# Editing an antibody Fv against ribosomal protein uL24

The target is bacterial large ribosomal subunit protein uL24: MAGSWLLKKDDIVMVMKGRERGKKGKVLAFYPDQDSITVEKLNLYKRHMKPSGQNKGGIVEKEGKIHYSNVLLVCDKCGKGVRVKSKKLEDGSRVRVCRKCGDAIDKI

The starting Fv, numbered sequentially along its heavy (HC) and light (LC) chains: VH: EVQLVESGAEVKKPGSSVKVSCKASGGTTVIVFISWVRQAPGQGLEWMGRILVDEGGTRYAQKFQGRVTITADESTSTAYMELSSLRSEDTAVYYCARSRVTRRRTELRYWGQGTTVTVSS VL: QSALTQPASVSGSLGQSVTISCTGTSSNMGKGHSVSWYQQHPGKAPNLMIYDSNRPSGVSNRFSGSKSGNTASLTISGLQAEDEADYYCSSSKLLSPWVFGGGTKLTVL

Modelled complex:
């Protein structure tokens, strides 16, 4: 499955394994060297930030990495993580299609 | 050149169902959306729903949710619209339209000739 | 009751120009929405005239379309008798429902 190329920044994904299983969130960033992404407000860990310049420091929460094999793109019609396929449109561009319901998922 | 040919006019009683067909011919093998749009006498155009033909995914306008079913048979290049629990206000011309779809645009480029459905007792 | 607001009617004399407006909200006509215009003569199916600012093959260059904010405009220059028809705007995104304006009857004087 070529899942990593099928995900894009700002996609809504569902975590399929681990402590965040079943939760949804927006893809924030990709880490290709580790086959991982971060998902908004998921897999949070606390981190001490040292004071520097105008930054007072303190404890902040950051999104930890999640391996992309552990997430699926959410189909808004099905309401859950789904497998997708790529379909060619009339102008040669491509759209992602939900394999469960057959509807297009791509948004602008 | 894509052509859409719809099934013939129908006269129906209240409470029954109607199923209109839309056969596509010509054009390319890339088929994306077939929409159904109706127009009551003297009224404007009203989008009912659409189907992604080769995959079967559907979306319906809220007004018709629960009463409309849109299907397609890719092997015959035919889409269908079925409207159930018919009322007199469902009397209209029913058009199918094929969109030319890009990532940014979904204009309804090709239109069927329209199917008149009359609901009367 | 239409999601997009159009004037009920407009008129113009032969050879003049008219503009038909179509106004929605940011949620149904904002950024990312495509706007199309359809001409409908009595008893006929609608015919695509404009998609965004483009004309399909076979449509006269007297027809032009534009959009500013949540308002789209169809301009018809050099009015001819055959331009007398109903005109509908429509807005859509790939996954969004298509919505139509209420229609505008164009009378050529």
């Amino acid at each position: 499955m070529a899942g990593s190329w099928l995900l894009k920044k700002d996609d809504i994904v569902m975590v399929m394994k681990g402590r965040e299983r079943g939760k949804k969130g927006k893809v924030l960033a990709f880490y290709p060297d580790q086959d991982s992404i971060t998902v908004e407000k998921l897999n949070l860990y606390k981190r001490h930030m040292k004071p520097s310049g105008q930054n007072k420091g303190g404890i902040v929460e950051k999104e930890g990495k999640i391996h992309y094999s552990n997430v699926l793109l959410v189909c808004d019609k099905c309401g859950k993580g789904v497998r997708v396929k790529s379909k060619k449109l009339e102008d040669g561009s491509r759209v992602r299609v939900c394999r469960k319901c057959g509807d297009a998922i791509d948004k602008i | 050149e894509v052509q859409l040919v719809e099934s013939g006019a129908e006269v129906k009683k209240p409470g029954s169902s109607v199923k209109v067909s839309c056969k596509a011919s010509g054009g390319t093998t890339v088929i994306v959306f077939i929409s159904w749009v109706r127009q009551a006498p003297g009224q404007g155009l009203e989008w009912m729903g659409r189907i992604l033909v080769d995959e079967g995914g559907t979306r319906y306008a809220q007004k018709f949710q629960g009463r409309v079913t849109i299907t397609a048979d890719e092997s015959t290049s035919t889409a269908y619209m079925e409207l159930s629990s018919l009322r007199s206000e469902d009397t209209a011309v029913y058009y199918c339209a094929r969109s030319r779809v890009t990532r940014r645009r979904t204009e309804l480029r090709y239109w069927g000739q329209g199917t008149t459905v009359t609901v009367s007792s | 009751q239409s999601a997009l607001t159009q004037p009920a009617s407009v008129s113009g004399s032969l050879g003049q120009s008219v503009t038909i407006s179509c106004t929605g909200t940011s949620s149904n006509m904002g950024k990312g929405h495509s706007v199309s215009w359809y001409q409908q003569h009595p008893g006929k199916a609608p015919n695509l005239m404009i998609y965004d600012s483009n004309r399909p093959s076979g449509v006269s260059n007297r027809f032009s379309g534009s959009k500013s904010g949540n308002t789209a405009s169809l301009t018809i220059s050099g009015l001819q008798a055959e331009d007398e028809a109903d005109y509908y705007c429509s807005s859509s995104k790939l996954l969004s429902p298509w919505v139509f304006g209420g229609g505008t009857k164009l009378t050529v004087l």

All structures and outcomes here are computed from predicted binding interfaces, not measured.

## HC Leu52Glu and HC Asp54Trp

Q: In CDR-H2, HC Leu52 rests against target Asp103, and HC Asp54 forms a salt bridge with target Lys87. What do Leu52Glu and Asp54Trp do together?

A: Predicted affinity decreases sharply, and no reliable pose emerges. Losing the bridge and placing an acid near target Asp103 could both contribute.

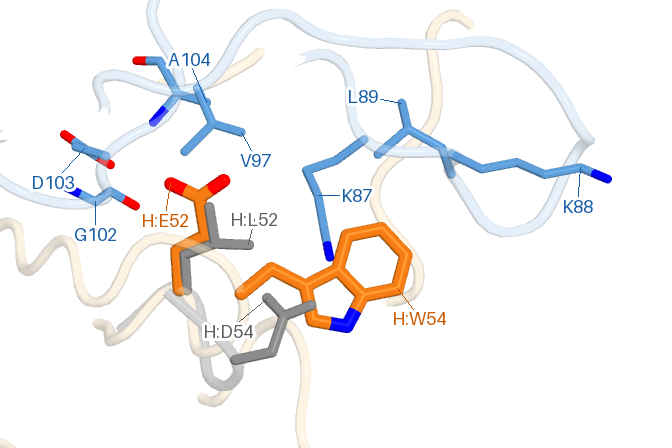
HC Leu52Glu and Asp54Trp overlaid on the parent pose near target Lys87 and Asp103, with old side chains gray, new ones orange and target residues blue. Each close-up shows one of several predicted models, with close polar atoms joined by dashes; some don't hold up in repeat predictions, and the text doesn't count them.

## HC Arg98Gly

Q: HC Arg98 in CDR-H3 forms a salt bridge with target Glu90. What happens when Arg98Gly removes the side chain?

A: The candidate is a much poorer predicted binder, with an uncertain placement. Glycine gives up the charge pair and may also loosen the loop.

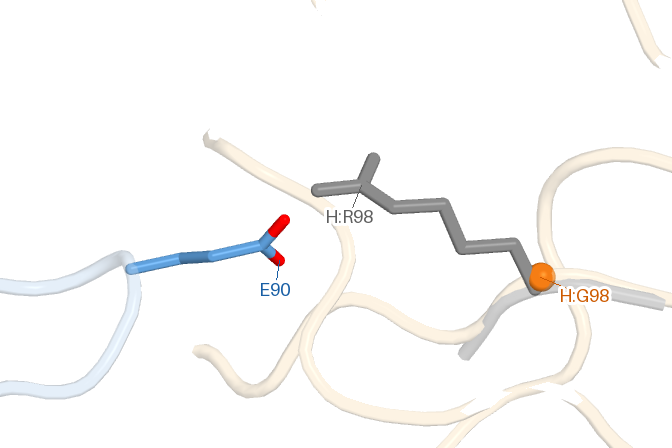
HC Arg98Gly overlaid on the parent pose beside target Glu90.

## HC Val32Met and HC Arg103Tyr

Q: HC Val32 in CDR-H1 has no steady contact. HC Arg103 in CDR-H3 meets the target by touching Ser93, hydrogen-bonding to the Arg94 backbone and pairing with Asp106, close to like-charged Lys8. How do Val32Met and Arg103Tyr fare?

A: Predicted affinity decreases greatly, leaving no dependable pose. Losing the salt bridge may outweigh any relief from repulsion, though methionine could also be responsible.

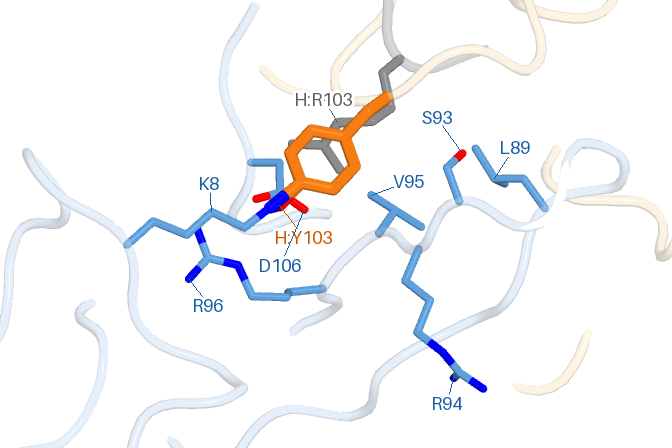
HC Arg103Tyr near target Lys8, Ser93, Arg94 and Asp106.

## HC Val30Ser

Q: HC Val30 in CDR-H1 lies against target Leu89 and Glu90. What does the smaller, polar side chain of Val30Ser do?

A: Predicted affinity is essentially unchanged, and the parent sequence stays. Serine only grazes target Glu90, which gains a salt bridge with HC Arg100 and loses a hydrogen bond from the HC Val101 backbone. These shifts may cancel out.

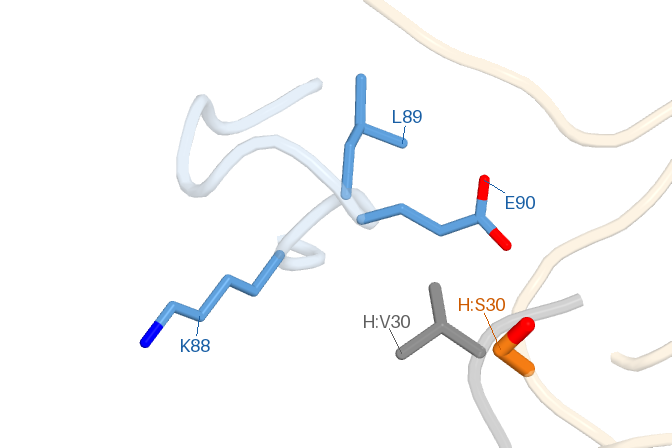
HC Val30Ser beside target Lys88, Leu89 and Glu90.

## HC Val101Asn

Q: The backbone of HC Val101 in CDR-H3 hydrogen-bonds to target Glu90. How does the polar edit Val101Asn compare?

A: It gives a poorer predicted binder whose pose is unresolved. Although the bond uses the backbone, valine's branched side chain may help position it.

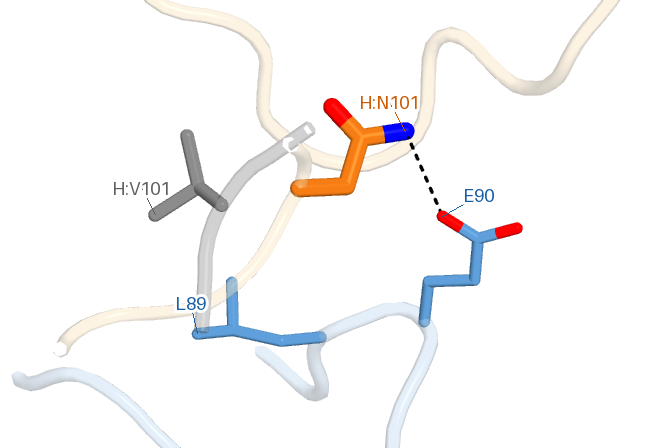
HC Val101Asn beside target Leu89 and Glu90.

## LC Leu94Arg

Q: LC Leu94 in CDR-L3 only brushes target Val95 and Asp106. What follows from Leu94Arg?

A: Predicted affinity increases, and this becomes the parent sequence. Arginine hydrogen-bonds to the target Asp106 backbone. Elsewhere, HC Glu55 settles against target Lys85, and HC Val101 loses a backbone hydrogen bond to target Glu90. A long, positive hydrogen-bond donor plausibly suits this acidic stretch better than leucine.

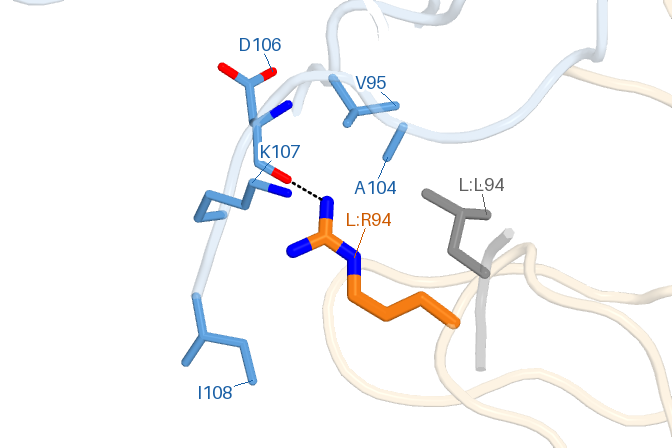
LC Leu94Arg near target Val95 and Asp106, with the earlier binder overlaid on the new pose.

## HC Val101Leu

Q: In the new parent sequence, HC Val101 has a backbone-to-backbone hydrogen bond with target Glu90. What about Val101Leu, which stays hydrophobic?

A: This is a far poorer predicted binder, without a settled pose. Since asparagine also does worse, the loop probably depends on valine's compact shape, branched close to the backbone.

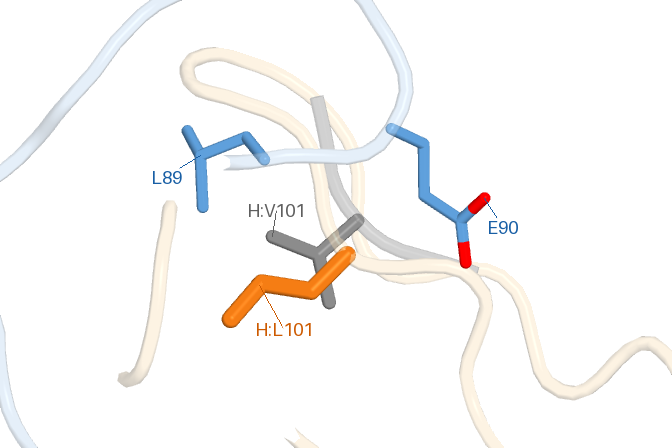
HC Val101Leu overlaid on the parent pose near target Leu89 and Glu90.

## HC Gly57Ala

Q: HC Gly57 in CDR-H2 skims the target loop from Arg99 to Gly102. What does Gly57Ala's added methyl group do?

A: The result is a better predicted binder, and the edit joins the parent sequence. Alanine nestles against target Cys101, probably filling a small gap.

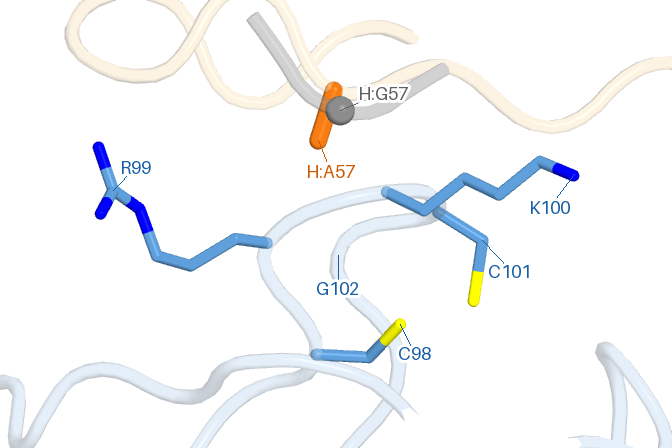
HC Gly57Ala beside target Cys98 through Gly102.

## HC Leu52Arg and HC Arg104Ser

Q: HC Leu52 now lightly touches target Lys87, Val97 and Gly102, while HC Arg104 in CDR-H3 has no consistent partner. How do Leu52Arg and Arg104Ser perform?

A: Predicted affinity decreases steeply, and the binder cannot be placed reliably. Arginine may crowd the site or repel target Lys87, but the edits' effects cannot be separated.

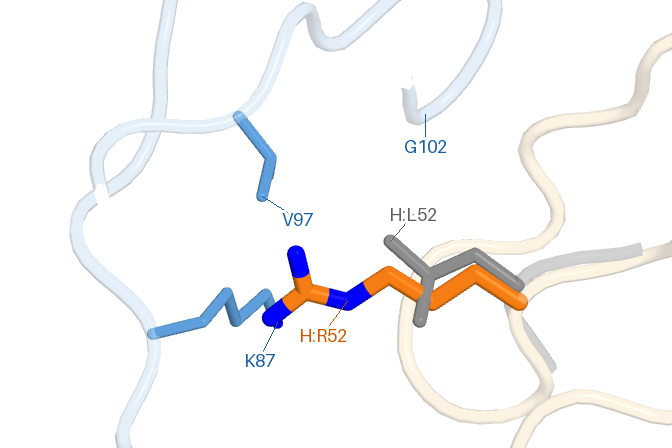
HC Leu52Arg overlaid on the parent pose near target Lys87, Val97 and Gly102.

## HC Glu55Gln and LC Arg94Asn

Q: HC Glu55 in CDR-H2 forms salt bridges with target Lys85, Lys87 and Arg99. LC Arg94 now pairs with target Asp76 and hydrogen-bonds to the target Ala104 backbone. What if Glu55Gln and Arg94Asn neutralize both?

A: A much poorer predicted binder results. Glutamine touches and hydrogen-bonds to target Lys87, asparagine bonds to the target backbone at Ala104 and Ile108, and HC Val101 regains a backbone bond to target Glu90. These neutral contacts apparently cannot replace the salt bridges, though neither edit is tested alone.

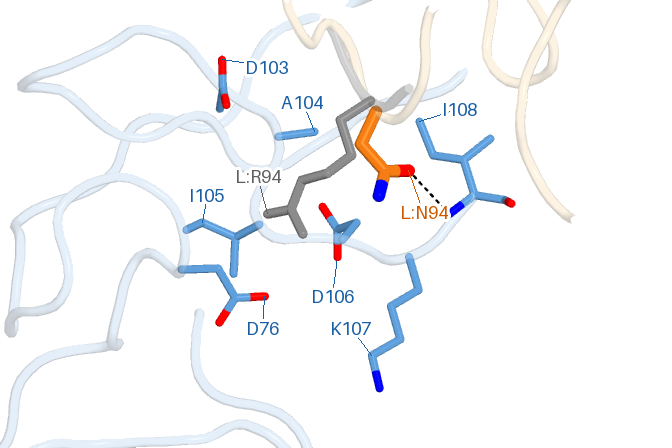
LC Arg94Asn near target Asp76, Ala104 and Ile108.

## HC Val30Gly

Q: HC Val30 currently leans on target Lys88 and Leu89. Does removing its side chain with Val30Gly matter?

A: Predicted affinity holds about level, and the parent sequence keeps valine. Glycine makes only glancing contact with target Lys88. As with serine, the lost packing seems to matter little.

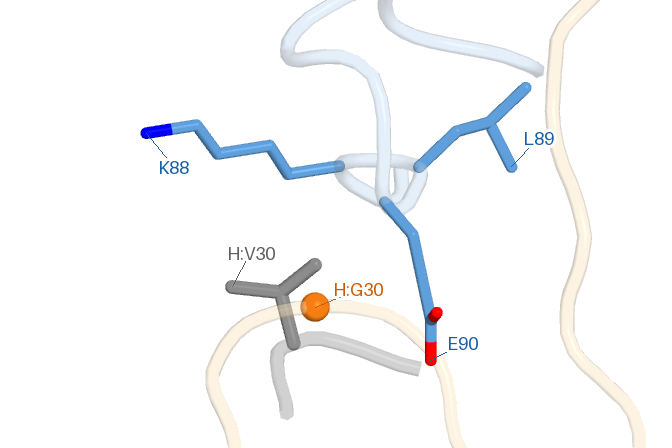
HC Val30Gly near target Lys88, Leu89 and Glu90.

## HC Ala57Trp

Q: HC Ala57 sits against target Cys101. What comes of enlarging it with Ala57Trp?

A: There is a large decrease in predicted affinity, and no trustworthy pose. A space that accepts a methyl group is probably too tight for an indole ring.

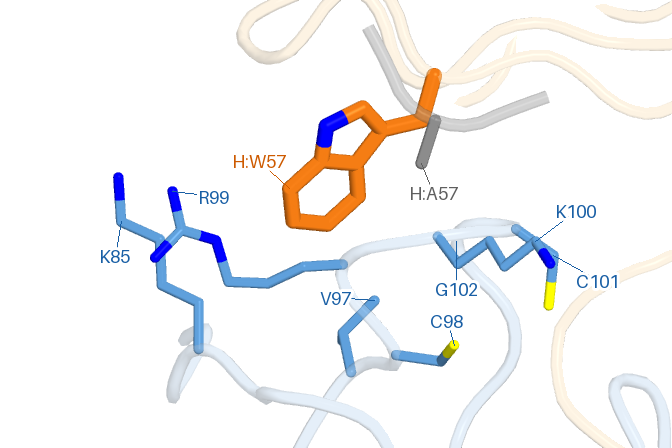
HC Ala57Trp near target Lys85 and Val97 through Gly102.

## HC Thr102Tyr

Q: HC Thr102 in CDR-H3 contacts target Asp91. How does Thr102Tyr fare?

A: The candidate is a far poorer predicted binder, and its contacts are uncertain. The aromatic ring may not fit where threonine meets the target loop.

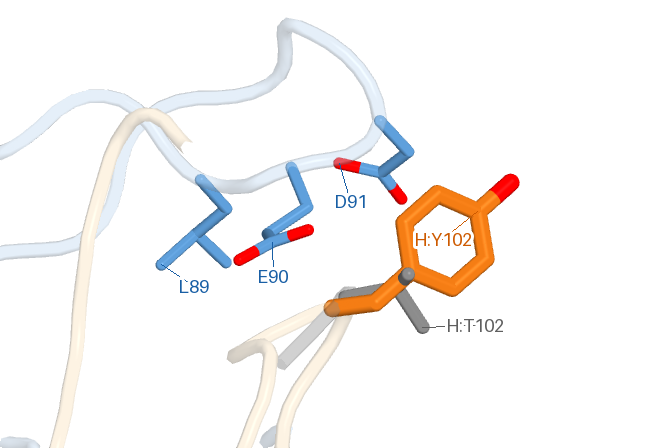
HC Thr102Tyr overlaid on the parent pose near target Glu90 and Asp91.

## HC Arg105Pro and LC Arg94Ser

Q: HC Arg105 in CDR-H3 lacks a steady contact, while LC Arg94 engages target Asp76 and Ala104. What do Arg105Pro and Arg94Ser change?

A: Predicted affinity decreases heavily, with no clear pose. Serine lacks arginine's reach and charge, and proline may distort CDR-H3, so either could be the cause.

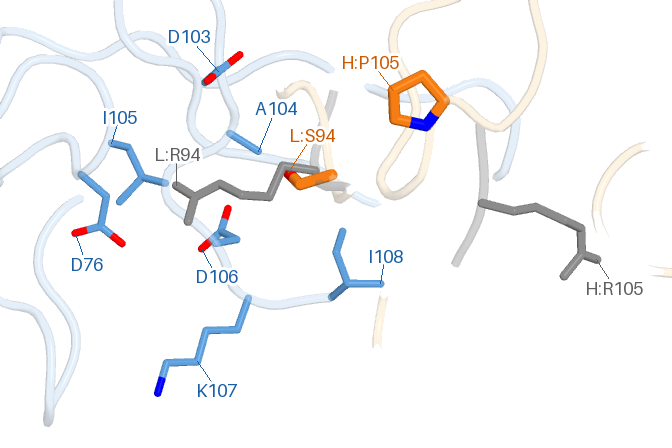
LC Arg94Ser and HC Arg105Pro, with target Asp76 and Asp103 through Ile108.

## HC Phe33Val and LC Trp98Phe

Q: HC Phe33 in CDR-H1 just reaches target Gly102, and LC Trp98 in CDR-L3 has no stable target contact. What happens when Phe33Val and Trp98Phe shrink both?

A: Together they make a better predicted binder, and both enter the parent sequence. Neither new residue steadily touches the target, but HC Arg50 gains a hydrogen bond to the target Gly102 backbone, and HC Leu52 packs against target Val97 and Gly102. HC Arg59 also no longer sits near like-charged target Lys77. Less bulk may let neighboring residues settle, though neither edit can be credited alone.

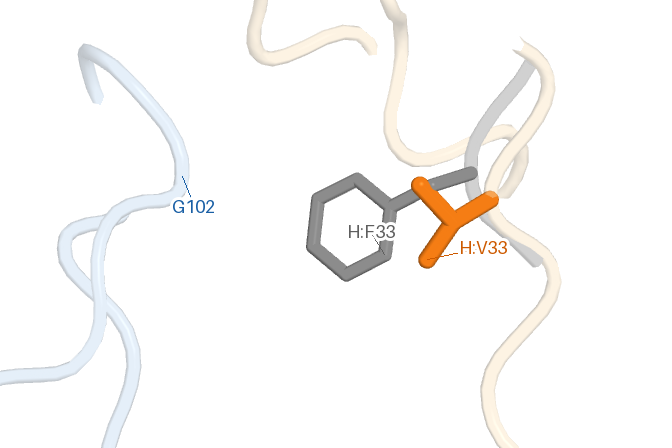
HC Phe33Val with target Gly102.

## LC Gly32Met

Q: LC Gly32 in CDR-L1 has faint contact with target Ile108. What does the longer side chain of Gly32Met do?

A: Predicted affinity barely moves, so the edit is not kept. Methionine does lie against target Ile108, but the cost of ordering a flexible side chain may offset that contact.

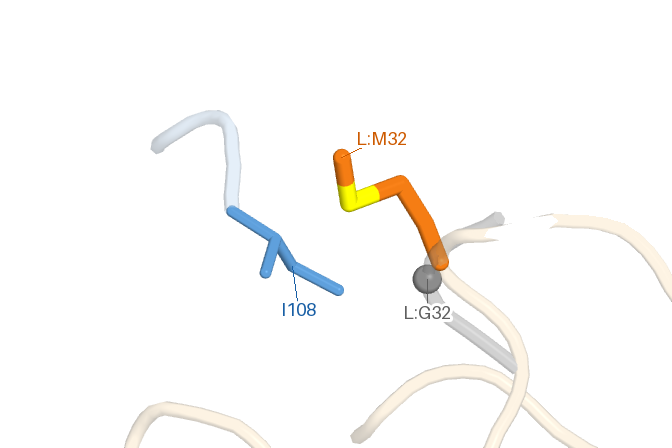
LC Gly32Met beside target Ile108.

## HC Arg50Leu

Q: HC Arg50 in CDR-H2 pairs with target Asp103, rests on target Gly102 and hydrogen-bonds to the target backbone at Cys101 and Gly102. What is the effect of Arg50Leu?

A: It yields a much poorer predicted binder with no convincing pose. The likely reason is that leucine's side chain supplies neither the charge nor the hydrogen bonds.

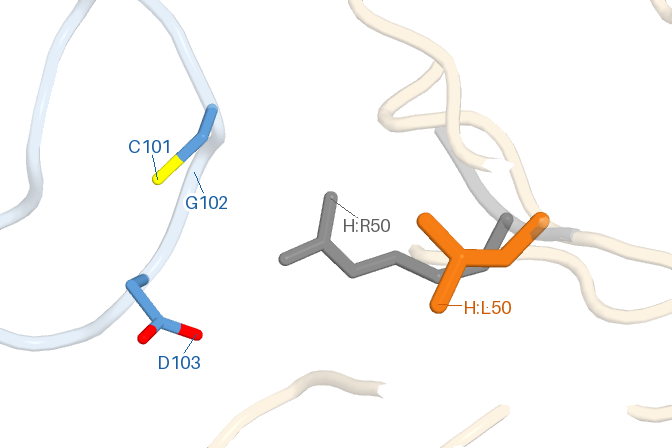
HC Arg50Leu near target Cys101, Gly102 and Asp103.

## The final sequence: HC Phe33Val, HC Gly57Ala, LC Leu94Arg and LC Trp98Phe

The best candidate carries these four edits. It is a far better predicted binder than the starting Fv, and its interface is modelled with moderate confidence.

Final sequence: VH: EVQLVESGAEVKKPGSSVKVSCKASGGTTVIVVISWVRQAPGQGLEWMGRILVDEGATRYAQKFQGRVTITADESTSTAYMELSSLRSEDTAVYYCARSRVTRRRTELRYWGQGTTVTVSS VL: QSALTQPASVSGSLGQSVTISCTGTSSNMGKGHSVSWYQQHPGKAPNLMIYDSNRPSGVSNRFSGSKSGNTASLTISGLQAEDEADYYCSSSKRLSPFVFGGGTKLTVL

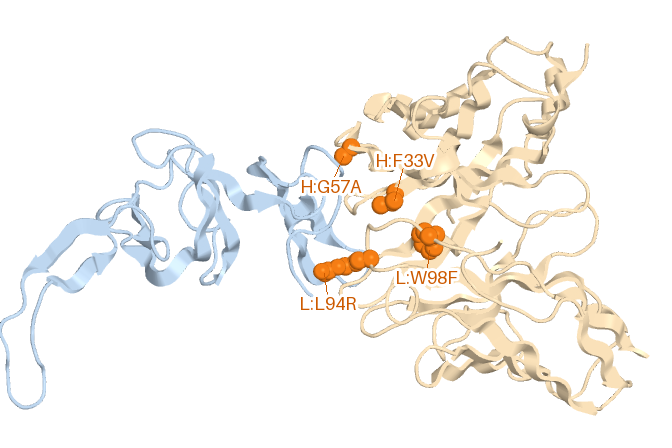
The whole final complex, with the target pale blue, the binder pale orange and the edited side chains as orange spheres.

## What this target wants from a binder

The predictions favor charges matched patch by patch. Acidic HC Asp54 and Glu55 face target Lys87, with Glu55 also reaching target Arg99. HC Arg50 and Arg59 pair with target Asp103, and HC Arg98 with target Glu90. Arginine is also favored at LC 94, where it bonds to the target backbone, and possibly at HC 103.

Close packing appears to call for modest side chains: HC Ala57 against target Cys101, HC Val101 against target Leu89, and HC Thr102 against target Asp91. HC Leu52 and LC Leu95 provide hydrophobic cover for target Val97. Smaller residues at HC 33 and LC 98 are favored as a pair, while the edits tried at HC 30 and LC 32 make little difference.

The predictions argue against removing salt bridges, putting large aromatics at HC 57 or HC 102, and replacing HC Val101. Charge at HC 52 also looks unfavorable, although that evidence comes only from paired edits.